# Substitutions in a nanobody against a RelE/ParE family toxin

The target is a RelE/ParE family toxin from a type II toxin-antitoxin system of Pseudonocardiaceae. The site is a largely helical surface with a short, glycine-containing loop, and the binder is a 125-residue nanobody. Every structure and binding outcome here is computed, not measured.

Target sequence: MRQPIWRYYEAPGGGQTAAREIAKELGGDVRLVAKLAGLQDRITSGETLPRDCTPLGDGLVEARLSVQRNEWRLFYAVREDGLVLLALCFAAKKSQTIPRMIKQARKRLAEWDRRV

Starting nanobody: DVQLVESGGGLVQPGGSLRLSCAASGRTISNSIVGWFRQAPGKEREFVVAIYRGIIVYDAVSLEGRFTISRDNAKNTVYLQINSLRPEDTAVYYCASLEPTSSGSSIETADYDYWGQGTLVTVSS

A model of the two together, with the target as the first chain:
């Protein structure tokens, strides 16, 4: 059975991109890079841990990354009949940022879905 | 230990493209962070892009659309595709590798353990 692949959201015209946002948030920190790669690998293989992911409906999923006392969230969607894992948003968890990130992720996903 | 050899540099016209290669020997680099750096005449060596498994790290948004990193683990090689070349991209391009430990930075020159000798990219003005 084929494993899904990760794709990263890019706005039409090449503007805001999830890959750039991830890169800025990671800051090149080796530990963060390795931990995010591990989380993505577990999602790809279907071997997620209990705290890794929370489904949010309509294929949107919240994935959690913790390093020491700090937390990040990766919002992604499952698309193309399970063959694509679309990274939509990534940011450090701070007070009251999660609803805003979910709203942005749903907006990006709606835009992606209109590209038929 | 690992040896890194860059290739693919040369003289190109503005708007052109080049594909640089970083071939590794002595050890597989599939479990290493591999970065590309560049050093323009009279400037400090600067981070361009790095790859670790499925994670790509860019320094600046303007480079993201023009620089594409990839790896071929079967050939133990990392590639840098440079598109829409500009005169300011003229530099010696270096490949480097870093073993992912508990700390460090993939954008800092000082944290990379192994370095190639560089390949020159010249974009005519």
């Amino acid at each position: 059975m084929r494993q899904p692949i990760w794709r990263y959201y890019e706005a039409p015209g090449g503007g805001q991109t999830a890959a750039r946002e991830i890169a800025k948030e990671l800051g090149g920190d080796v530990r963060l890079v390795a931990k995010l790669a591990g989380l993505q690998d577990r999602i790809t293989s279907g071997e997620t841990l209990p705290r890794d992911c929370t489904p949010l409906g309509d294929g949107l999923v919240e994935a959690r990354l913790s390093v020491q006392r700090n937390e990040w969230r990766l919002f992604y969607a499952v698309r193309e009949d399970g063959l694509v894992l679309l990274a939509l948003c990534f940011a450090a968890k701070k007070s009251q940022t999660i609803p805003r990130m979910i709203k942005q992720a749903r907006k990006r996903l709606a835009e992606w879905d209109r590209r038929v | 230990d690992v040896q890194l050899v860059e290739s693919g540099g040369g003289l190109v016209q503005p708007g052109g493209s080049l594909r640089l290669s970083c071939a590794a020997s002595g050890r597989t680099i599939s479990n290493s962070i591999v970065g590309w750096f560049r050093q323009a005449p009279g400037k400090e060596r600067e981070f361009v892009v790095a790859i670790y498994r499925g994670i790509i790290v860019y320094d600046a948004v303007s480079l993201e659309g023009r620089f594409t990193i990839s790896r071929d683990n079967a050939k133990n090689t990392v590639y840098l595709q440079i598109n829409s070349l500009r005169p300011e991209d003229t530099a010696v391009y270096y490949c480097a590798s870093l073993e992912p430990t508990s700390s460090g930075s993939s954008i800092e020159t000082a944290d990379y353990d192994y370095w190639g000798q560089g390949t020159l990219v010249t974009v005519s003005s």

Numbering is sequential along each chain and follows no antibody scheme. At the start, the binder's CDR2 lays Tyr52, Ile55 and Val57 over a hydrophobic patch formed by target Val33, Ala34, Leu36 and Ala37, while binder Arg53 makes a salt bridge with target Asp41. CDR3 makes backbone hydrogen bonds to target Gly28, Val30 and Arg31. All substitutions are in the binder, each made on the running best.

## Ile55→Phe, Ser103→Asn, Ser105→Asp and Ile107→Glu

I'd call this mutant a predicted loser for binding. In CDR2, Ile55 rests against target Val33, Leu36 and Ala37, whereas the three CDR3 residues only graze the toxin. The mutant has no reliable bound pose, so crowding by the ring cannot be distinguished from an effect of the added charges.

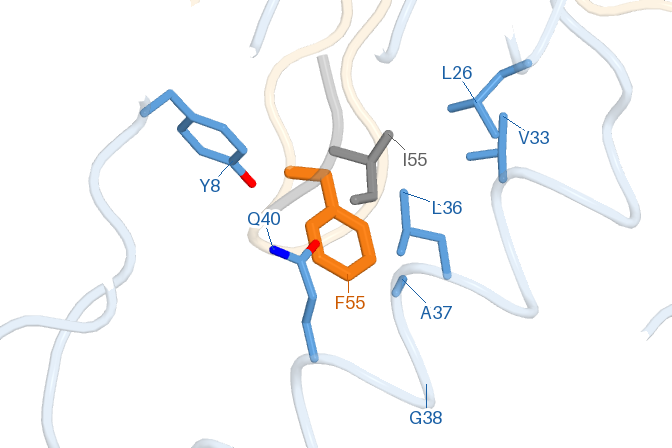
Ile55→Phe is laid onto the earlier pose near target Val33, Leu36 and Ala37, with the old side chain gray, the new one orange and target residues blue. Here and below, any dashes link polar atoms that lie close in one sampled model; only those that persist from model to model count as bonds in the text.

## Ser103→Trp

The binder bearing Ser103→Trp is predicted to engage the target less tightly than the running best does. This CDR3 serine only brushes target Val30, and with tryptophan the nanobody cannot be placed with confidence. The indole may be too bulky here, but there are no contacts to confirm it.

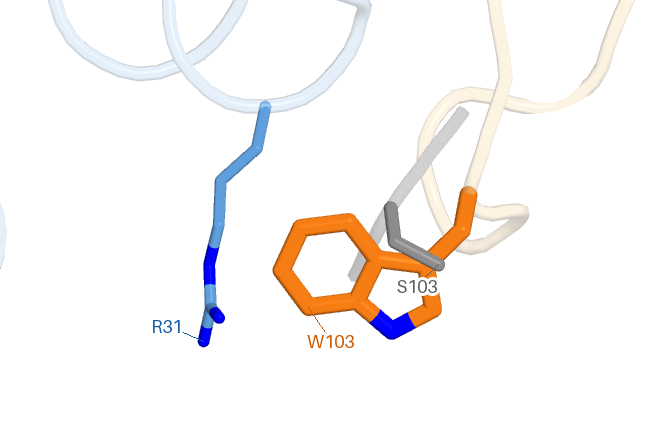
Ser103→Trp is shown beside target Arg31.

## Ser106→Leu

In the Ser106→Leu mutant, the modelled interaction is greatly strengthened. This CDR3 position keeps its backbone hydrogen bond and packing with target Gly28. Leucine gives up the serine's side-chain bond to Gly28 but reaches target Val33, and binder Ser105 now bonds to the Gly28 backbone. The likely benefit is extra hydrophobic burial at little polar cost. Leu106 is carried forward.

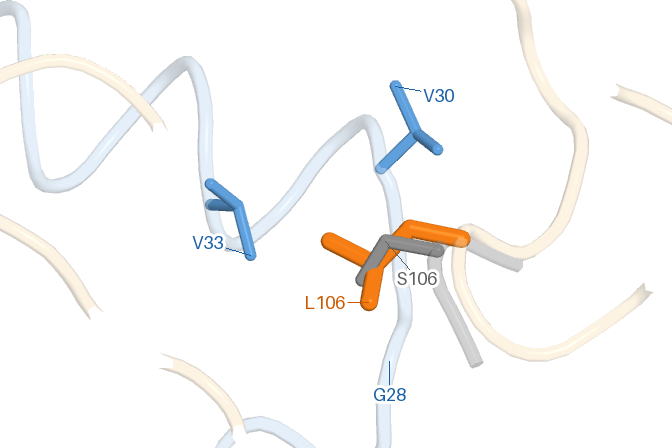
Ser106→Leu is shown with target Gly28, Val30 and Val33.

## Tyr52→Leu, Arg53→Gly, Tyr58→Gln and Ser102→Thr

Predicted binding strength for this mutant is far lower than for the running best, and no trustworthy pose emerges. It removes both the Tyr52 ring from the target's hydrophobic patch and the Arg53 salt bridge to target Asp41. Binder Tyr58 and Ser102 make only marginal contact, so I suspect the first two substitutions, though neither is isolated.

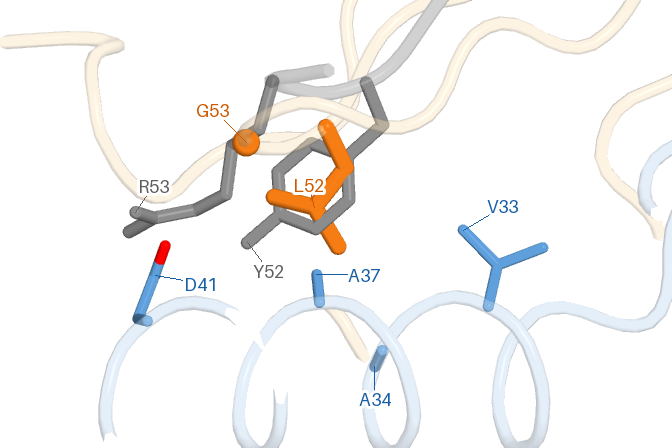
Tyr52→Leu and Arg53→Gly are shown with target Val33, Ala34, Ala37 and Asp41.

## Leu106→Val

The Leu106→Val mutant is expected to bind about on par with the running best. Valine keeps the backbone bond to target Gly28 and leans on target Val30 instead of Val33. Binder Ser105 loses its hydrogen bond, which suggests that bond is dispensable. Either aliphatic side chain seems to suit this spot, and Leu106 stays.

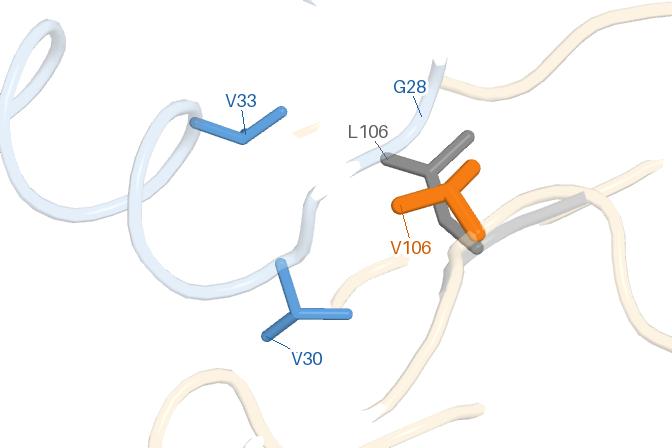
Leu106→Val appears beside target Gly28, Val30 and Val33.

## Val57→Leu

I'd call Val57→Leu a loser for predicted binding. In the running best, this CDR2 valine sits loosely near target Ala23, Leu26, Gly28 and Val33, while leucine settles against Ala23. The contacts don't explain the loss, although the position may prefer a β-branched side chain.

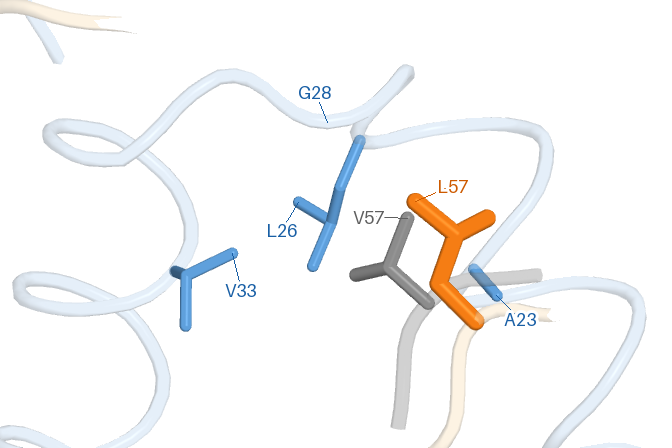
Val57→Leu is shown among target Ala23, Leu26, Gly28 and Val33.

## Ser102→Tyr

With Ser102→Tyr, the binder is predicted to engage the target far less tightly than the running best does. The CDR3 serine now only skims target Val30 and Arg31, and tyrosine manages just a glancing contact with Arg31. The ring adds bulk without useful packing, but that alone doesn't account for so large a drop.

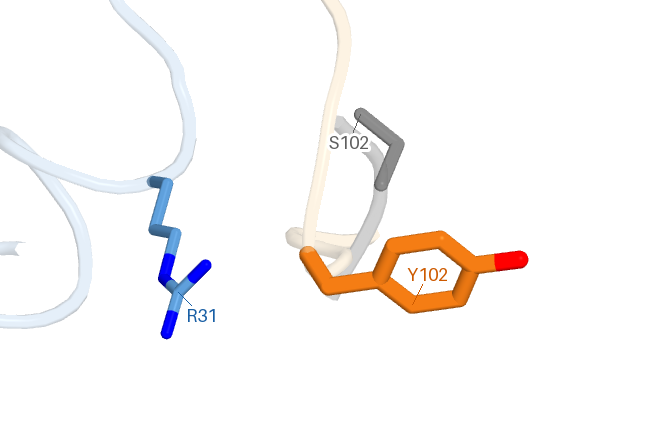
Ser102→Tyr is shown near target Arg31, with the old binder laid onto the new pose.

## Gly54→Thr

In the Gly54→Thr mutant, the computed interaction is much stronger. Glycine at this CDR2 position hardly reaches Tyr8, on a target strand. Threonine packs against that tyrosine and hydrogen bonds to it through both backbone and side chain. Binder Arg53 and Val57 also gain packing on target Ala37 and Ala23, respectively. Offering both a hydroxyl and a methyl group plausibly suits a partner that is both polar and aromatic. Thr54 is carried forward.

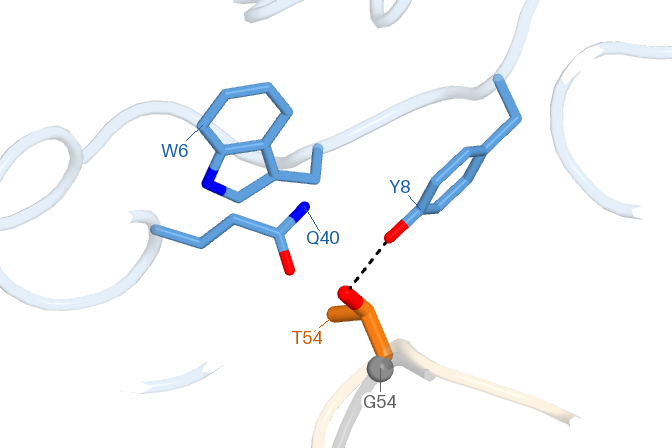
Gly54→Thr is shown with target Trp6, Tyr8 and Gln40.

## Tyr52→Ile, Val57→Leu, Ser103→Gln and Leu106→Met

Modelled binding strength for this mutant is far below that of the running best. All four positions keep their target partners, and Met106 adds target Val33. Binder Arg53 and Val61 even gain packing on target Asp41 and Arg20, respectively, so the contacts offer no explanation. Leu57 was unfavorable alone and may contribute again.

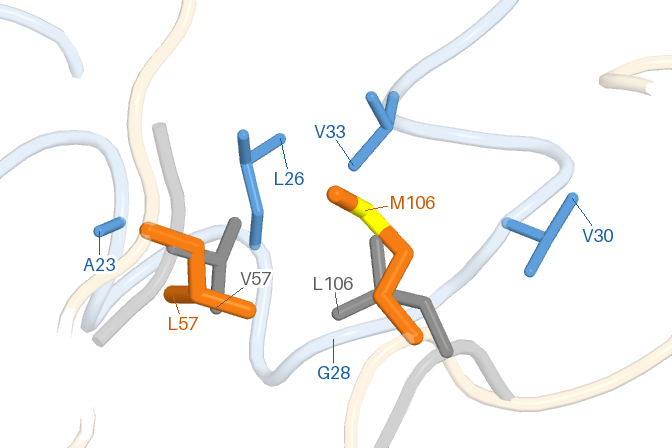
Leu106→Met and Val57→Leu appear with target Ala23, Leu26, Gly28, Val30 and Val33.

## Gly104→Ser

The Gly104→Ser mutant is expected to bind much more weakly than the running best. The backbone hydrogen bond to target Val30 survives, and serine adds packing on the same residue. Since no contact is lost, my guess is that CDR3 needs either a backbone conformation or a close approach that glycine permits more easily.

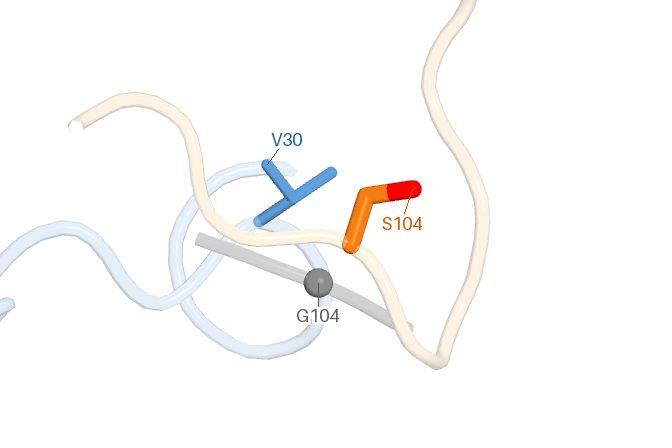
Gly104→Ser is shown next to target Val30.

## Ile33→Ser, Tyr52→His, Val57→Trp and Gly104→Asn

I'd call this combination a heavy loser for predicted binding, and its pose is uncertain. In the running best, Ile33 of CDR1 contacts target Val30, Tyr52 covers target Val33 and Ala37, and Val57 meets target Ala23. The mutant makes two of these side chains more polar and the third much larger. It also replaces Gly104, which already looks sensitive, so several causes are plausible.

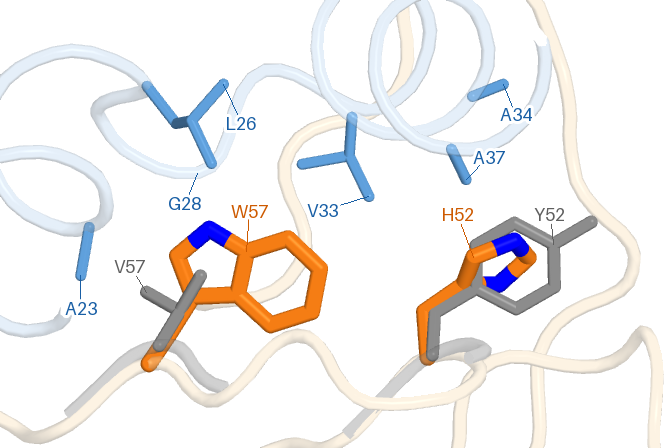
Val57→Trp and Tyr52→His are laid onto the earlier pose near target Ala23, Leu26, Val33 and Ala37.

## Thr28→Ser, Thr54→Ser, Ser103→Asp and Leu106→Val

This binder is predicted to hold the target far less tightly than the running best does. Ser54 keeps the backbone bond to target Tyr8 and finds target Gln40, but loses the packing and side-chain bond with Tyr8. Asp103 has little contact with target Arg31, binder Val57 leaves target Ala23, and binder Ser105 loses its hydrogen bond. Binder position 28 makes no steady contact and Val106 was neutral earlier, leaving Ser54 as my main suspect.

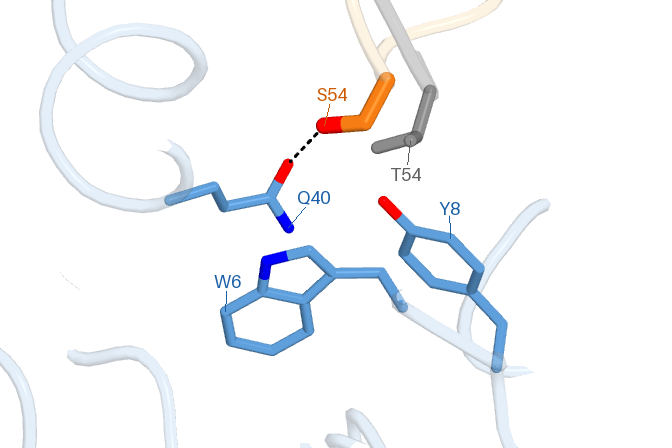
Thr54→Ser is shown with target Trp6, Tyr8 and Gln40.

## Thr54→Ser, Tyr58→Pro, Ser103→Asp and Leu106→Val

In this mutant, the modelled interaction is greatly weakened. Asp103 forms a salt bridge with target Arg31, Pro58 meets target Ala23 as binder Val57 lets go of it, and Val106 reaches target Val30. Ser54 again gives up the packing and side-chain bond with target Tyr8. That repeated loss hints that threonine's methyl group matters, though proline could also strain CDR2.

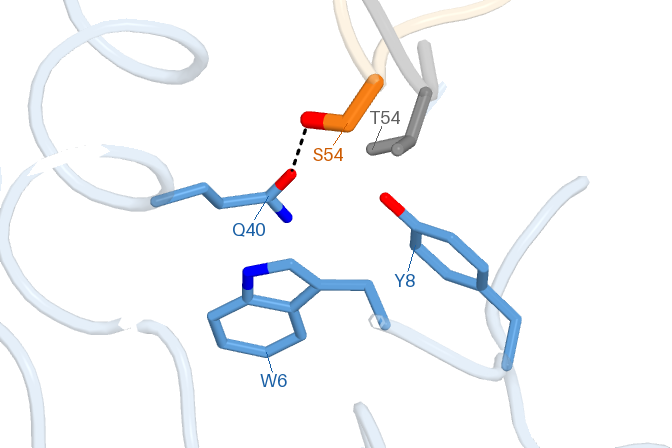
Thr54→Ser in this mutant appears beside target Trp6, Tyr8 and Gln40.

## Arg53→Thr, Pro100→Ala, Ser102→Ala and Leu106→Met

Computed binding strength for this mutant is lower than for the running best. Thr53, short and uncharged, loses the salt bridge to target Asp41 and most of the contact with target Ala37. The two CDR3 alanines remain peripheral, Met106 adds target Val33, and binder Ser105 loses its hydrogen bond. The missing charge pair is the likeliest cause, but it isn't tested alone.

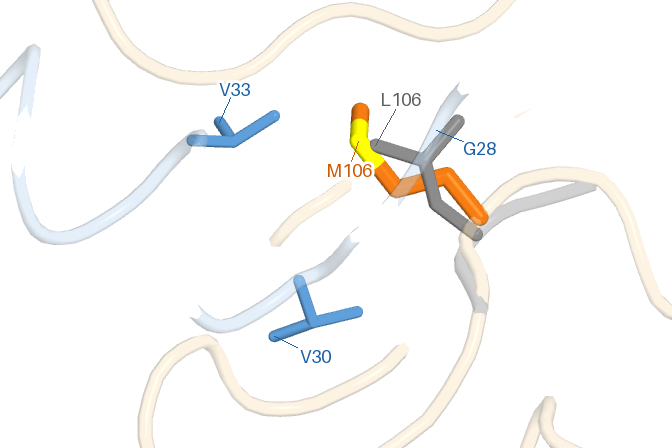
Leu106→Met is shown with target Gly28, Val30 and Val33.

## Val57→Ile, Leu98→Ile, Ser103→Asp and Ile107→Tyr

This mutant is expected to bind more strongly than the running best. Ile57 retains β-branching while extending its packing from target Ala23 to Leu26 and Val33 as well. In CDR3, Asp103 forms a salt bridge with target Arg31, and Tyr107 lies against target Gly27 and Gly28, whose exposed backbone can suit a flat ring. Ile98 stays marginal.

Binder Leu106 picks up target Val30 as binder Ile33 releases it, and the Ser105 hydrogen bond goes. No single substitution earns the credit, particularly as Asp103 also appears in two losing mutants. All four are carried forward.

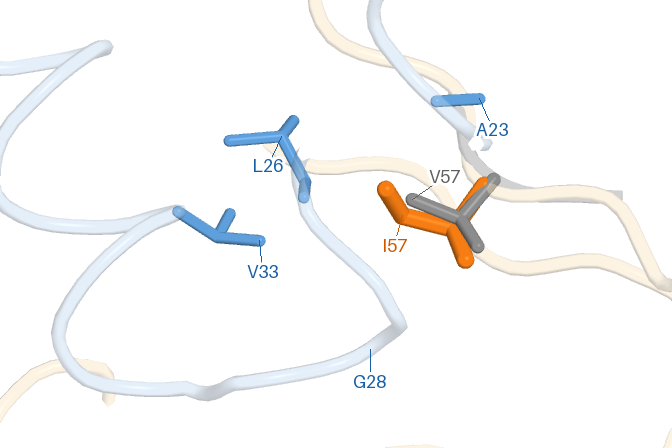
Val57→Ile is shown among target Ala23, Leu26, Gly28 and Val33.

## Tyr58→Phe

I'd call Tyr58→Phe roughly neutral for predicted binding. In the running best this CDR2 tyrosine rests on target Arg20, while phenylalanine makes no lasting contact. Neither the hydroxyl nor that packing appears to contribute much, and Tyr58 stays.

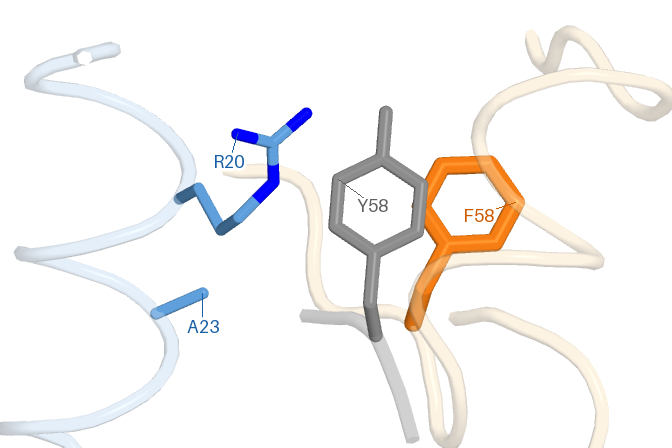
Tyr58→Phe appears near target Arg20 and Ala23.

## Ile55→Met

The binder bearing Ile55→Met is predicted to engage the target far less tightly than the running best does. Methionine still touches target Val33, Leu36 and Ala37, but its CDR2 neighbors suffer. Binder Arg53 loses packing on target Ala37, and binder Thr54 loses both its packing on target Trp6 and its side-chain bond to target Tyr8. A new contact between binder Tyr58 and target Ala19 doesn't compensate. The stiffer isoleucine probably helps seat the whole loop.

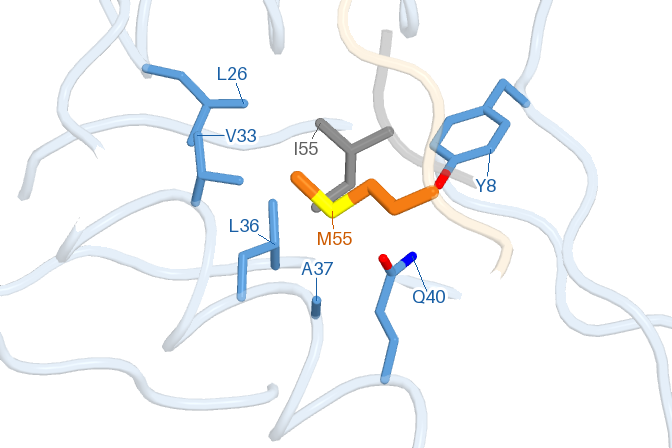
Ile55→Met is shown with target Tyr8, Val33, Leu36 and Ala37.

## The resulting design

The overall best combines Gly54→Thr, Val57→Ile, Leu98→Ile, Ser103→Asp, Ser106→Leu and Ile107→Tyr. It is predicted to bind far better than the starting nanobody, and its interface is modelled with confidence.

Final sequence: DVQLVESGGGLVQPGGSLRLSCAASGRTISNSIVGWFRQAPGKEREFVVAIYRTIIIYDAVSLEGRFTISRDNAKNTVYLQINSLRPEDTAVYYCASIEPTSDGSLYETADYDYWGQGTLVTVSS

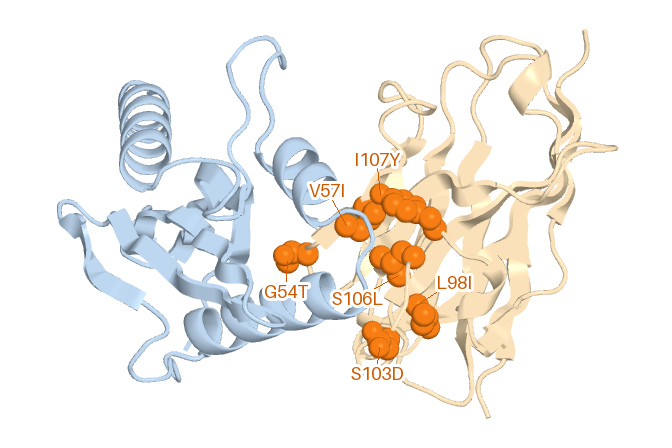
The whole complex shows the target in pale blue and the binder in pale orange, with side chains that differ from the start as orange spheres.

## What this target wants from a binder

The predictions favor a CDR2 that spans the target's hydrophobic helix face and the nearby strand. The clearest preferences are threonine at 54, against target Trp6 and Tyr8, and isoleucine at 55, against target Val33, Leu36 and Ala37. Binder Tyr52 and Ile57 extend the packing and Arg53 pairs with target Asp41, although support for these three comes from combined substitutions.

In CDR3, the predictions favor glycine at 104 and leucine or valine at 106, with backbone bonds to target Val30 and Gly28, respectively. An aspartate at 103 facing target Arg31 and a tyrosine at 107 over the target's glycines belong to a favorable combination.

The substitutions to avoid, as modelled, are tyrosine at 102, tryptophan at 103, even a small serine at 104, methionine at 55 and leucine at 57. Several of these keep or add contacts, so side-chain shape and its effect on the loop seem to matter more than simply touching more of the toxin.